The target was 6,7-dimethyl-8-ribityllumazine synthase.

Target sequence: MNEFRGNITAKGRRIGVVVSRFNGLISSRLLEGLKEAFLQFGGEENNLDVFWVPGSFEIPFLLKKLAGSDKKYDGLVGLGCVIRGDTPHFDFVASEVAKGIARISLEEEIPVAFGVLTADSLDQALERAGGKMGNRGREALITLLETIGVTEKIRGV

Starting minibinder sequence: GLTIDHLERLKAAFQAIAALNPKLRGDAEEAVRSTESLLANGAKNESAGLPFKDILRYWIKENYEKQPNVQKYFDQILAIIGEAD

Backbone model:
């Protein structure tokens, strides 16, 4: 049995991040956690590009544009927060964002991490934005970096 | 942790910011809703209260120098969350 694991490193990685302004205080905290992890794992701030969109529904469109851009990102992240009760369309928005991110990753053959909080309450969202339940933005970046790392092992095989 | 008194005082500061600063109105109104949620769920919900304080510190850090017309309210918010530490 041959096992391949990705190194979790941001060294030399160019990462694009799309952030929703809807629930912007929470989304900004997710972004801060992502940036802290990026720097912690050896990333250079100039290699982290951040793009703001009005809401989480707009995230897949801009990720698609970034995936096809001349920037040649090693990976992408969508960040946002959707809370049940903020919109009558909660289940639709949460589902369509998740499906859109997965589709772009497969179609463009680039790792795209899902860092959109989908929460049943504001308290739940706050707990996952740097509380005892961690920071979803930090976790999404770590997942992304490991995925990039294991993808590189395919090329070396 | 954030008491009921802390949360009522925070709410007043956010409402003042929303009235005085159009650029920050959306964020300030979000902060009012978060404060109201914490009030409704009990002031002792430290699992939500702690990240709320961190969110506010970051928000103020990013806006303090850019938004001088509400700096006194930023100072009030920082004092209140400092009391809760």
């Amino acid at each position: 049995m041959n096992e391949f694991r990705g190194n979790i490193t941001a060294k030399g990685r160019r990462i694009g991040v799309v952030v929703s302004r809807f629930n912007g205080l929470i989304s900004s905290r997710l972004l801060e956690g992502l940036k802290e992890a990026f720097l912690q794992f050896g990333g250079e701030e100039n290699n982290l590009d951040v793009f703001w969109v009005p809401g989480s529904f707009e995230i897949p469109f801009l990720l698609k544009k970034l995936a096809g851009s001349d920037k040649k990102y090693d990976g992408l992240v969508g960040l946002g927060c959707v809370i049940r009760g903020d919109t009558p369309h909660f289940d639709f928005v949460a589902s369509e964002v998740a499906k859109g991110i997965a589709r772009i990753s497969l179609e463009e053959e680039i790792p795209v991490a899902f860092g959109v909080l989908t929460a049943d309450s504001l308290d739940q969202a706050l707990e996952r934005a740097g509380g005892k339940m961690g920071n979803r933005g930090r976790e999404a970046l770590i997942t992304l970096l490991e995925t990039i790392g294991v993808t590189e092992k395919i090329r070396g095989v | 942790g954030l008491t009921i008194d802390h949360l009522e005082r925070l709410k007043a500061a956010f409402q003042a910011i929303a009235a005085l600063n159009p650029k920050l109105r959306g964020d300030a109104e979000e902060a009012v809703r978060s404060t109201e949620s914490l009030l409704a769920n009990g002031a002792k919900n430290e699992s939500a209260g702690l990240p709320f304080k961190d969110i506010l510190r970051y928000w103020i850090k990013e806006n303090y120098e850019k938004q001088p017309n509400v700096q006194k309210y930023f100072d009030q918010i920082l004092a209140i969350i400092g009391e809760a530490d």

All structures and outcomes described here were predicted by computation, and none was measured in an experiment.

## Candidate 1: S34I

S34I was strongly favored by the calculation over the starting design. In the binder's second helix, S34 had rested against the target's L122. Isoleucine kept that contact and also reached the target's I26, probably because a larger, nonpolar side chain suits these hydrophobic neighbors better than a small hydroxyl does. Elsewhere, binder S47 gained a hydrogen bond to target E127, and binder P51 met target G130. This candidate became the working design.

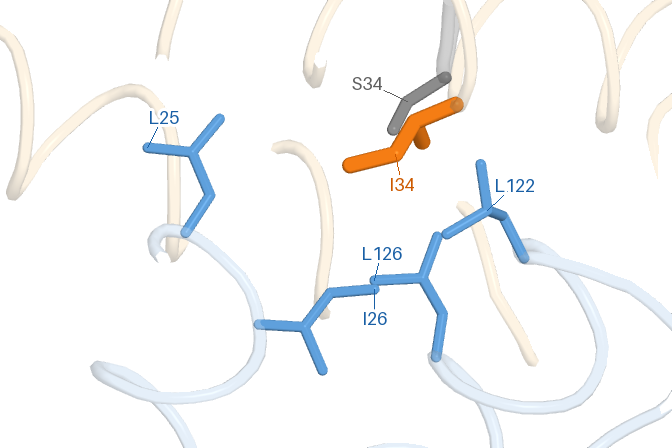
S34I beside target residues L25, I26, L122 and L126, with the old side chain in gray, the new one in orange and the target's residues in blue. The close-ups each come from a single predicted structure, whose polar contacts are dashed; the text goes by what most predictions agree on, which may be fewer bonds.

## Candidate 2: Y58K

Y58K was predicted to be harmless, but no help. The tyrosine, in the binder's third helix, had lain against the target's E32. Lysine stayed in contact and added a salt bridge to the same glutamate. Charged groups give up favorable interactions with water when they pair, which may explain why the bridge brought no net benefit. The working design kept Y58.

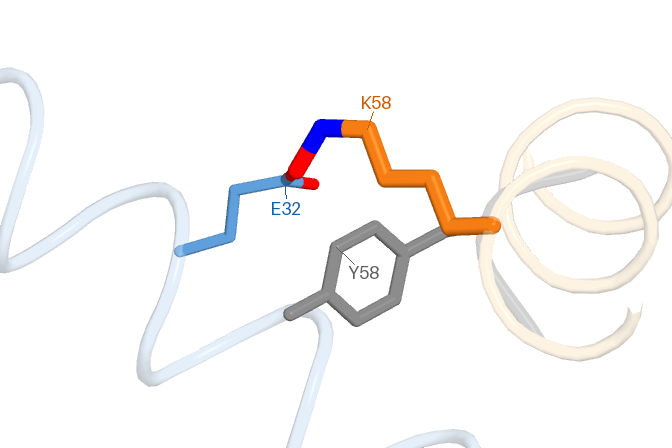
Y58K next to the target's E32.

## Candidate 3: A48R

With A48R, the candidate was expected to be a weaker binder. The small alanine in the third helix had fitted against the target's D123 and L126, whereas arginine lost L126 and only grazed D123. Although its charge complements aspartate, arginine was probably too long for this close approach. A new contact between binder I34 and target L126 did not make up the difference, and A48 stayed.

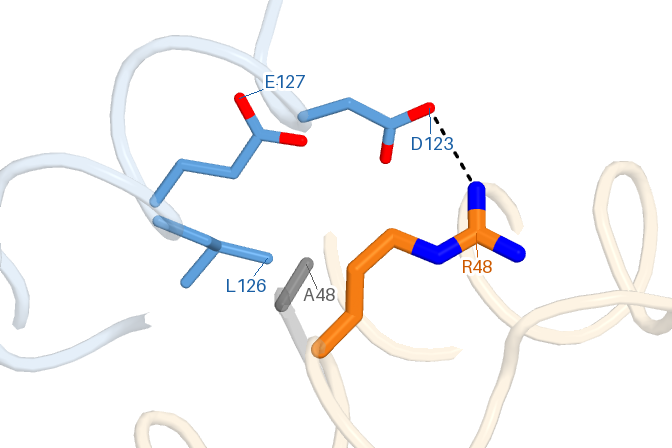
A48R among the target's D123, L126 and E127.

## Candidate 4: L50R

The calculation was indifferent to L50R. Neither leucine nor arginine at this position in the third helix made lasting contact with the target, which fits the lack of effect. The hydrogen bond from binder S47 to target E127 disappeared at no evident cost, suggesting that it contributed little. The working design was left as it was.

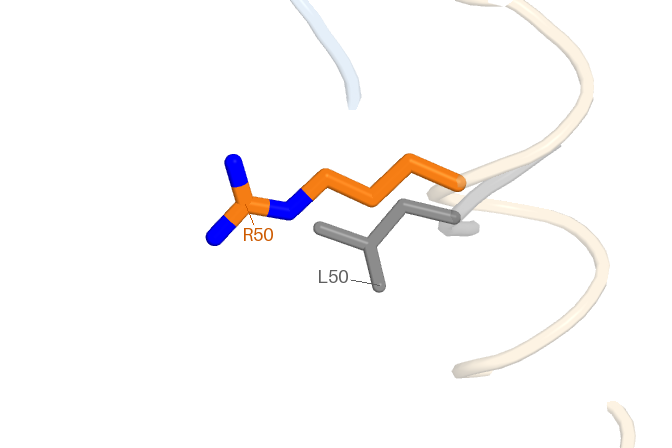
L50R on the binder, with no target residue near enough to be drawn.

## Candidate 5: G26M+L50R

Together, G26M+L50R were predicted to be helpful. In the binder's second helix, G26 had made no sustained contact, but methionine reached the target's R21, a residue whose side chain offers a hydrocarbon stretch as well as a charge. Binder R50 still did not engage the target.

Since L50R alone had made no difference to the same working design, the gain most likely came from G26M. The new contact could account for it, as could methionine's greater tendency to form a helix. Both edits were carried into the working design.

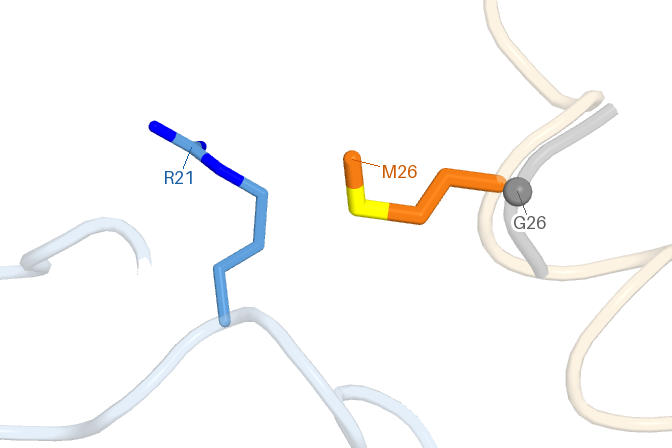
G26M alongside the target's R21.

## Candidate 6: Y58K

Applied to the updated working design, Y58K was neither favored nor disfavored. As before, lysine preserved the contact with the target's E32 and formed a salt bridge to it. This time a salt bridge also appeared between binder R33 and target D86. Extra charge pairs in a model evidently need not add up to a better prediction, and tyrosine was again retained.

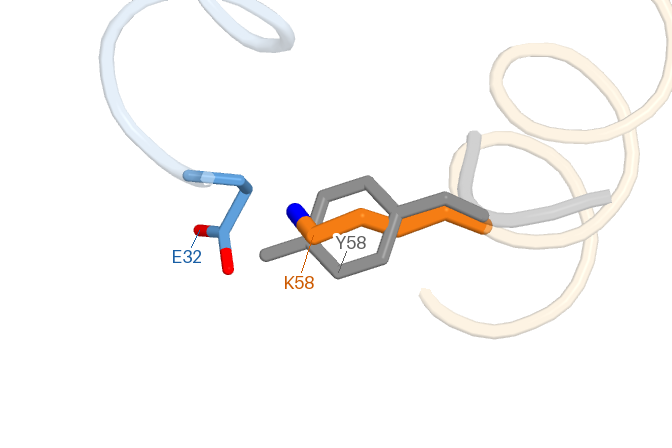
The Y58K edit and target residue E32.

## Candidate 7: R33P

R33P was predicted to be very harmful. From the second helix, arginine had formed a hydrogen bond to the target's N23, while proline merely brushed the target's L122. Binder E30 and S37 also lost their hydrogen bonds to the target backbone at I26 and D123, respectively, although binder I34 picked up contact with target L126, and S37 with target L122.

Proline lacks the backbone NH that a helix relies on, so it may have distorted this segment in addition to removing a polar contact. The edit was dropped.

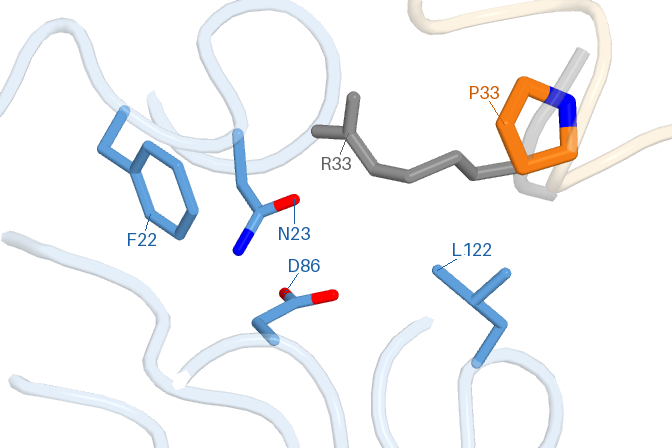
R33P near the target's F22, N23, D86 and L122.

## Candidate 8: E30W

The calculation strongly disfavored E30W. In the binder's second helix, E30 had nestled against the target's N23, G24 and L25 and formed hydrogen bonds to the backbone of G24, L25 and I26. These last residues begin a target helix, where exposed NH groups and a partial positive charge make a natural site for a carboxylate.

Tryptophan is bulky and cannot accept those bonds, which probably explains the result. The binder could not be placed reliably, so there were no new contacts to interpret. E30 remained.

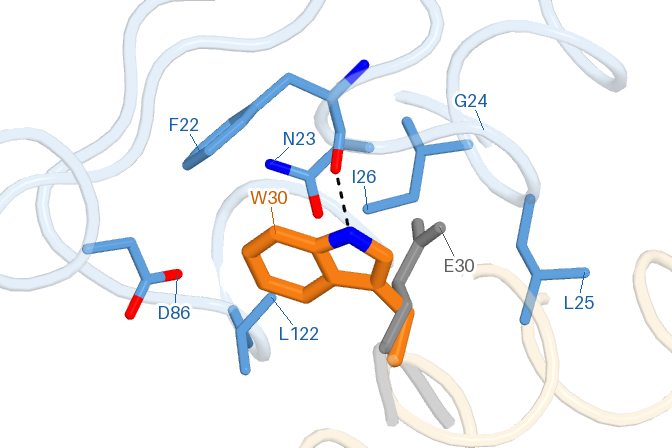
E30W with the target's F22 through I26, D86 and L122.

## Candidate 9: S37F

S37F gave a candidate expected to be a weaker binder. This serine in the second helix had been hydrogen bonded to both the backbone and the side chain of the target's D123. Phenylalanine leaned on the target's L122 and D123 but could form neither bond.

Binder N41 and N45 also lost their hydrogen bonds to D123, and binder I34 parted from target I26, while binder Y58 gained contact with target S28. The ring seems to have crowded out a polar network, and the working design kept its serine.

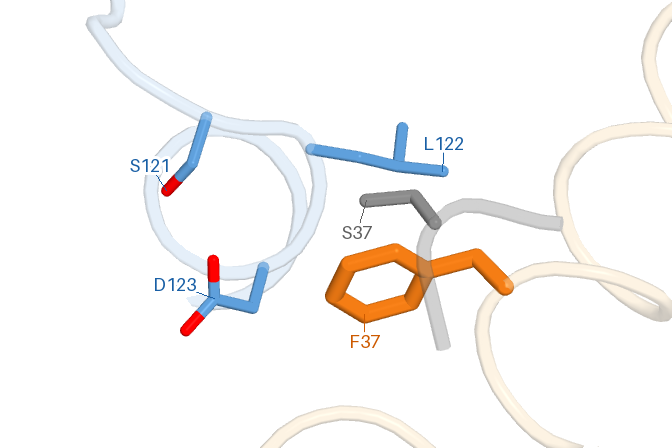
S37F beside the target's S121, L122 and D123.

## Candidate 10: F52W

F52W was predicted to be neutral. In the working design, this phenylalanine in the third helix only skimmed the target's L126. The larger tryptophan settled against the target's L25 and L126, and binder L38 also came into contact with L126. The contacts did not explain why this extra hydrophobic packing brought no gain. F52 was kept.

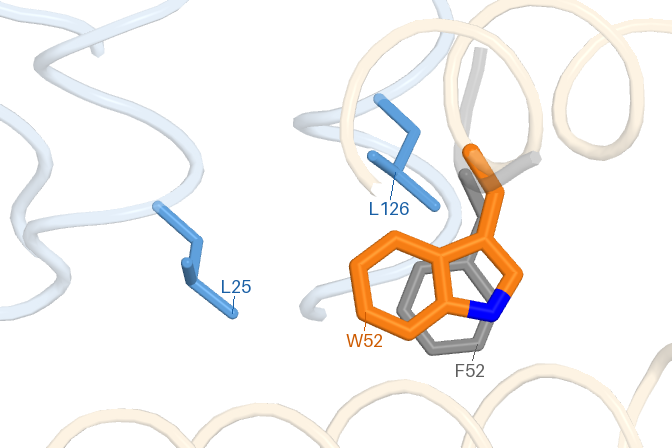
F52W with target residues L25 and L126.

## Candidate 11: E30I

The E30I candidate was expected to be a far weaker binder. Isoleucine is much smaller than tryptophan and might seem a reasonable partner for the target's L25 and I26, but its side chain cannot accept hydrogen bonds from their backbone as glutamate had. Again no dependable arrangement of the complex emerged. This pointed to the missing carboxylate, more than bulk, as the likely problem, and the edit was set aside.

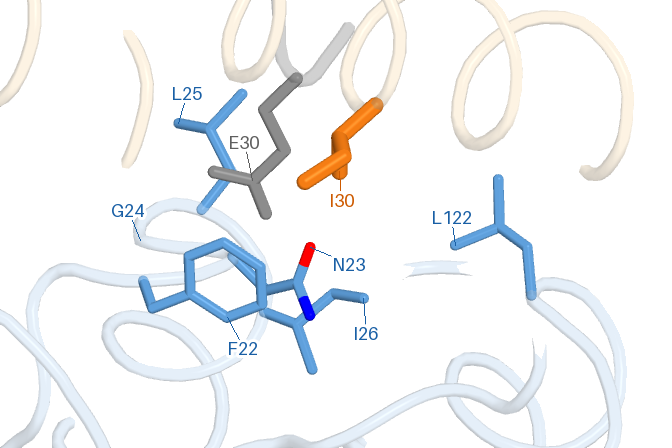
E30I near the target's F22 through I26 and L122.

## Candidate 12: S37R+I55Y

S37R+I55Y was heavily disfavored by the calculation. The first edit removed the serine that bonded to the target's D123, and the second replaced an isoleucine in the third helix that lay against the target's L25 and R29. Both new side chains were larger and may not have fitted, but the modelled complex was too uncertain to show their contacts. Neither edit was tried alone, so the damage could not be assigned to either, and neither was carried forward.

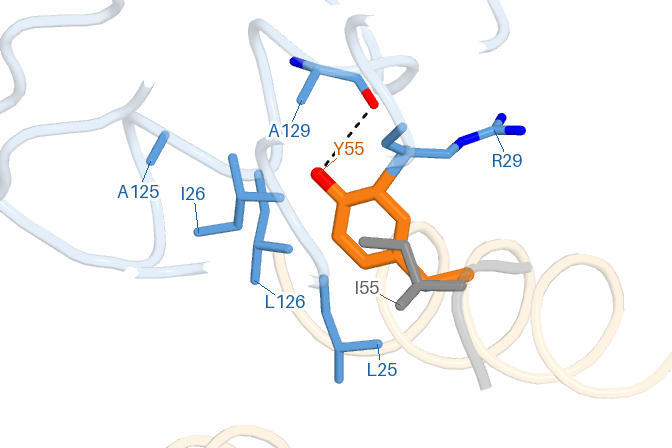
I55Y among the target's L25, I26, R29, A125, L126 and A129.

## Candidate 13: R33H

R33H was predicted to be harmful. Like proline, histidine gave up the hydrogen bond to the target's N23 and made only glancing contact with the target's L122. Binder E30 also drew away from target G24, and binder S37 lost its bond to the backbone of target D123.

Both replacements therefore suggested that arginine's long, polar reach mattered. The smaller penalty here was consistent with histidine being easier on a helix than proline. R33 stayed in the working design.

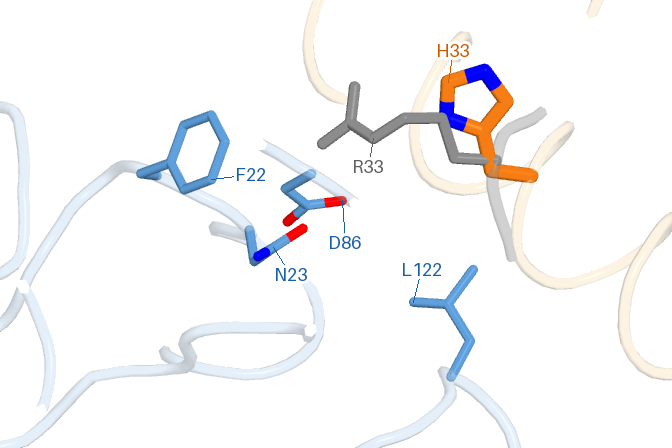
R33H with the target's F22, N23, D86 and L122.

## Candidate 14: E30N

E30N was strongly disfavored. Asparagine still touched the target's N23 and L25, kept hydrogen bonds to the backbone of G24 and L25, and added one to N23, but it no longer bonded to I26. Elsewhere, binder I34 lost contact with target I26, binder S37 lost its bond to the backbone of target D123, and binder N45 lost its bond to target E127.

A shorter, neutral side chain thus reproduced only part of the pattern, suggesting that the site called for glutamate's length, its charge or both. The edit was not kept.

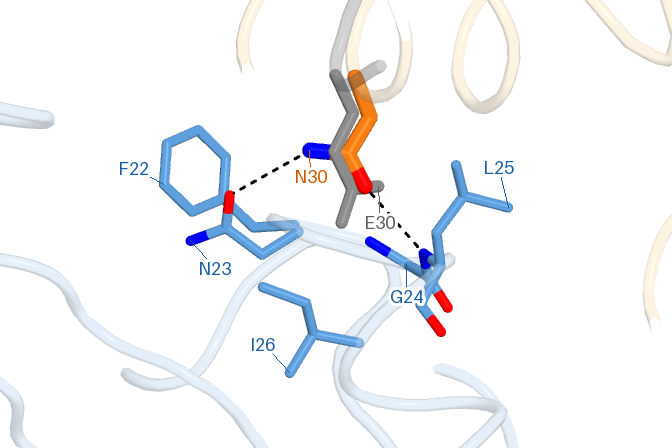
E30N beside the target segment from F22 to I26.

## Candidate 15: E30Y

With E30Y, the candidate was expected to be a much weaker binder, and its position on the target could not be predicted with confidence. Tyrosine's hydroxyl can form hydrogen bonds, but it is uncharged and sits at the end of a rigid ring. It presumably could not stand in for the carboxylate at the backbone of the target's G24, L25 and I26. The working design retained glutamate.

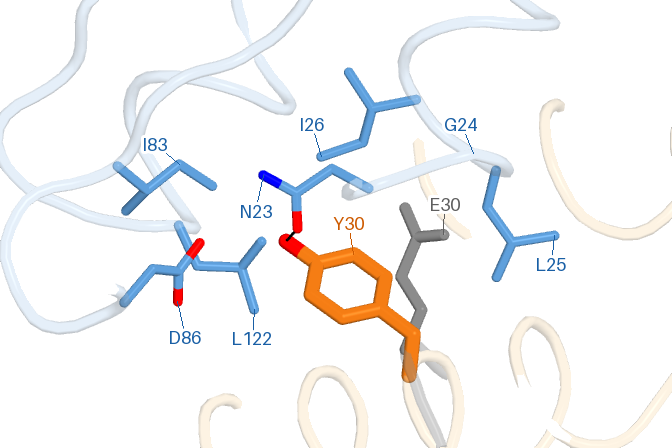
E30Y with the target's N23 through I26, I83, D86 and L122.

## Candidate 16: P51V

The calculation favored P51V. In the third helix, proline had sat against the target's L126, G130 and G131, and valine kept L126 and G130 while giving up G131. Nearby, the binder's loop residue N45 came to rest on target E127, and binder S47 formed a hydrogen bond to the backbone of target K132.

Valine remains compact and nonpolar while restoring a backbone NH, so it may have let this part of the helix settle more comfortably against the target. P51V joined the working design.

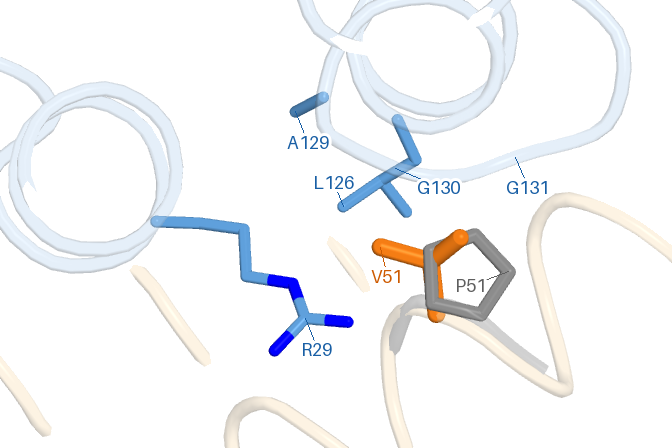
P51V among the target's R29, L126, A129, G130 and G131.

## Candidate 17: S47A

S47A was predicted to be harmless, with no benefit either. Serine, in the third helix, had touched the target's K132 and bonded to its backbone, whereas alanine made no persistent contact. That these interactions could go at so little cost suggested they were not the main reason for the gain from P51V. The working design kept S47.

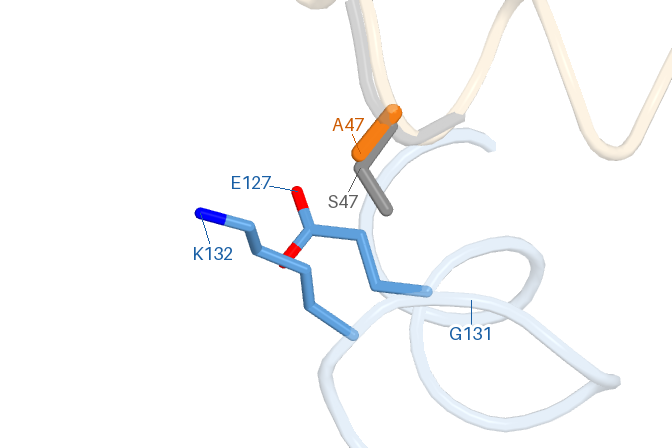
S47A near the target's E127, G131 and K132.

## The final design

The best design overall was candidate 16, which carried G26M+S34I+L50R+P51V. It was expected to be a far stronger binder than the starting design, and its interface was predicted with confidence.

Final sequence: GLTIDHLERLKAAFQAIAALNPKLRMDAEEAVRITESLLANGAKNESAGRVFKDILRYWIKENYEKQPNVQKYFDQILAIIGEAD

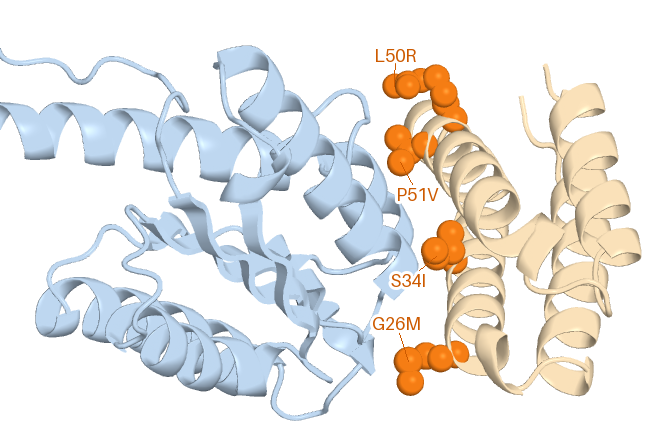
The whole final complex, with the target in pale blue, the binder in pale orange and the side chains that differ from the start as orange spheres.

## What this target wants from a binder

Most consistently, the predictions favored glutamate at binder position 30, facing the backbone of the target's G24, L25 and I26. Aromatic, aliphatic and neutral polar replacements all fared far worse. Along the same binder helix, they favored arginine at 33 to reach the target's N23, and a small, polar serine at 37 to join binder N41 and N45 in bonding to the target's D123.

Around these polar anchors, the calculation preferred nonpolar side chains of suitable size: isoleucine at 34 against the target's I26 and L122, alanine at 48 against its D123 and L126, and valine at 51 against its L126 and G130. Methionine appeared preferable to glycine at 26, though its contact with the target's R21 did not persist in the final model. Binder positions 47, 50, 52 and 58 tolerated the replacements tried.

The predictions argued against large side chains at 37 and 48, proline or histidine at 33, and enlarging 37 and 55 together. They gave no clear reward for a salt bridge to the target's E32 or a larger ring at binder position 52. What they favored was a closer nonpolar fit that left the hydrogen bonds around the target's N23 to I26 and D123 intact.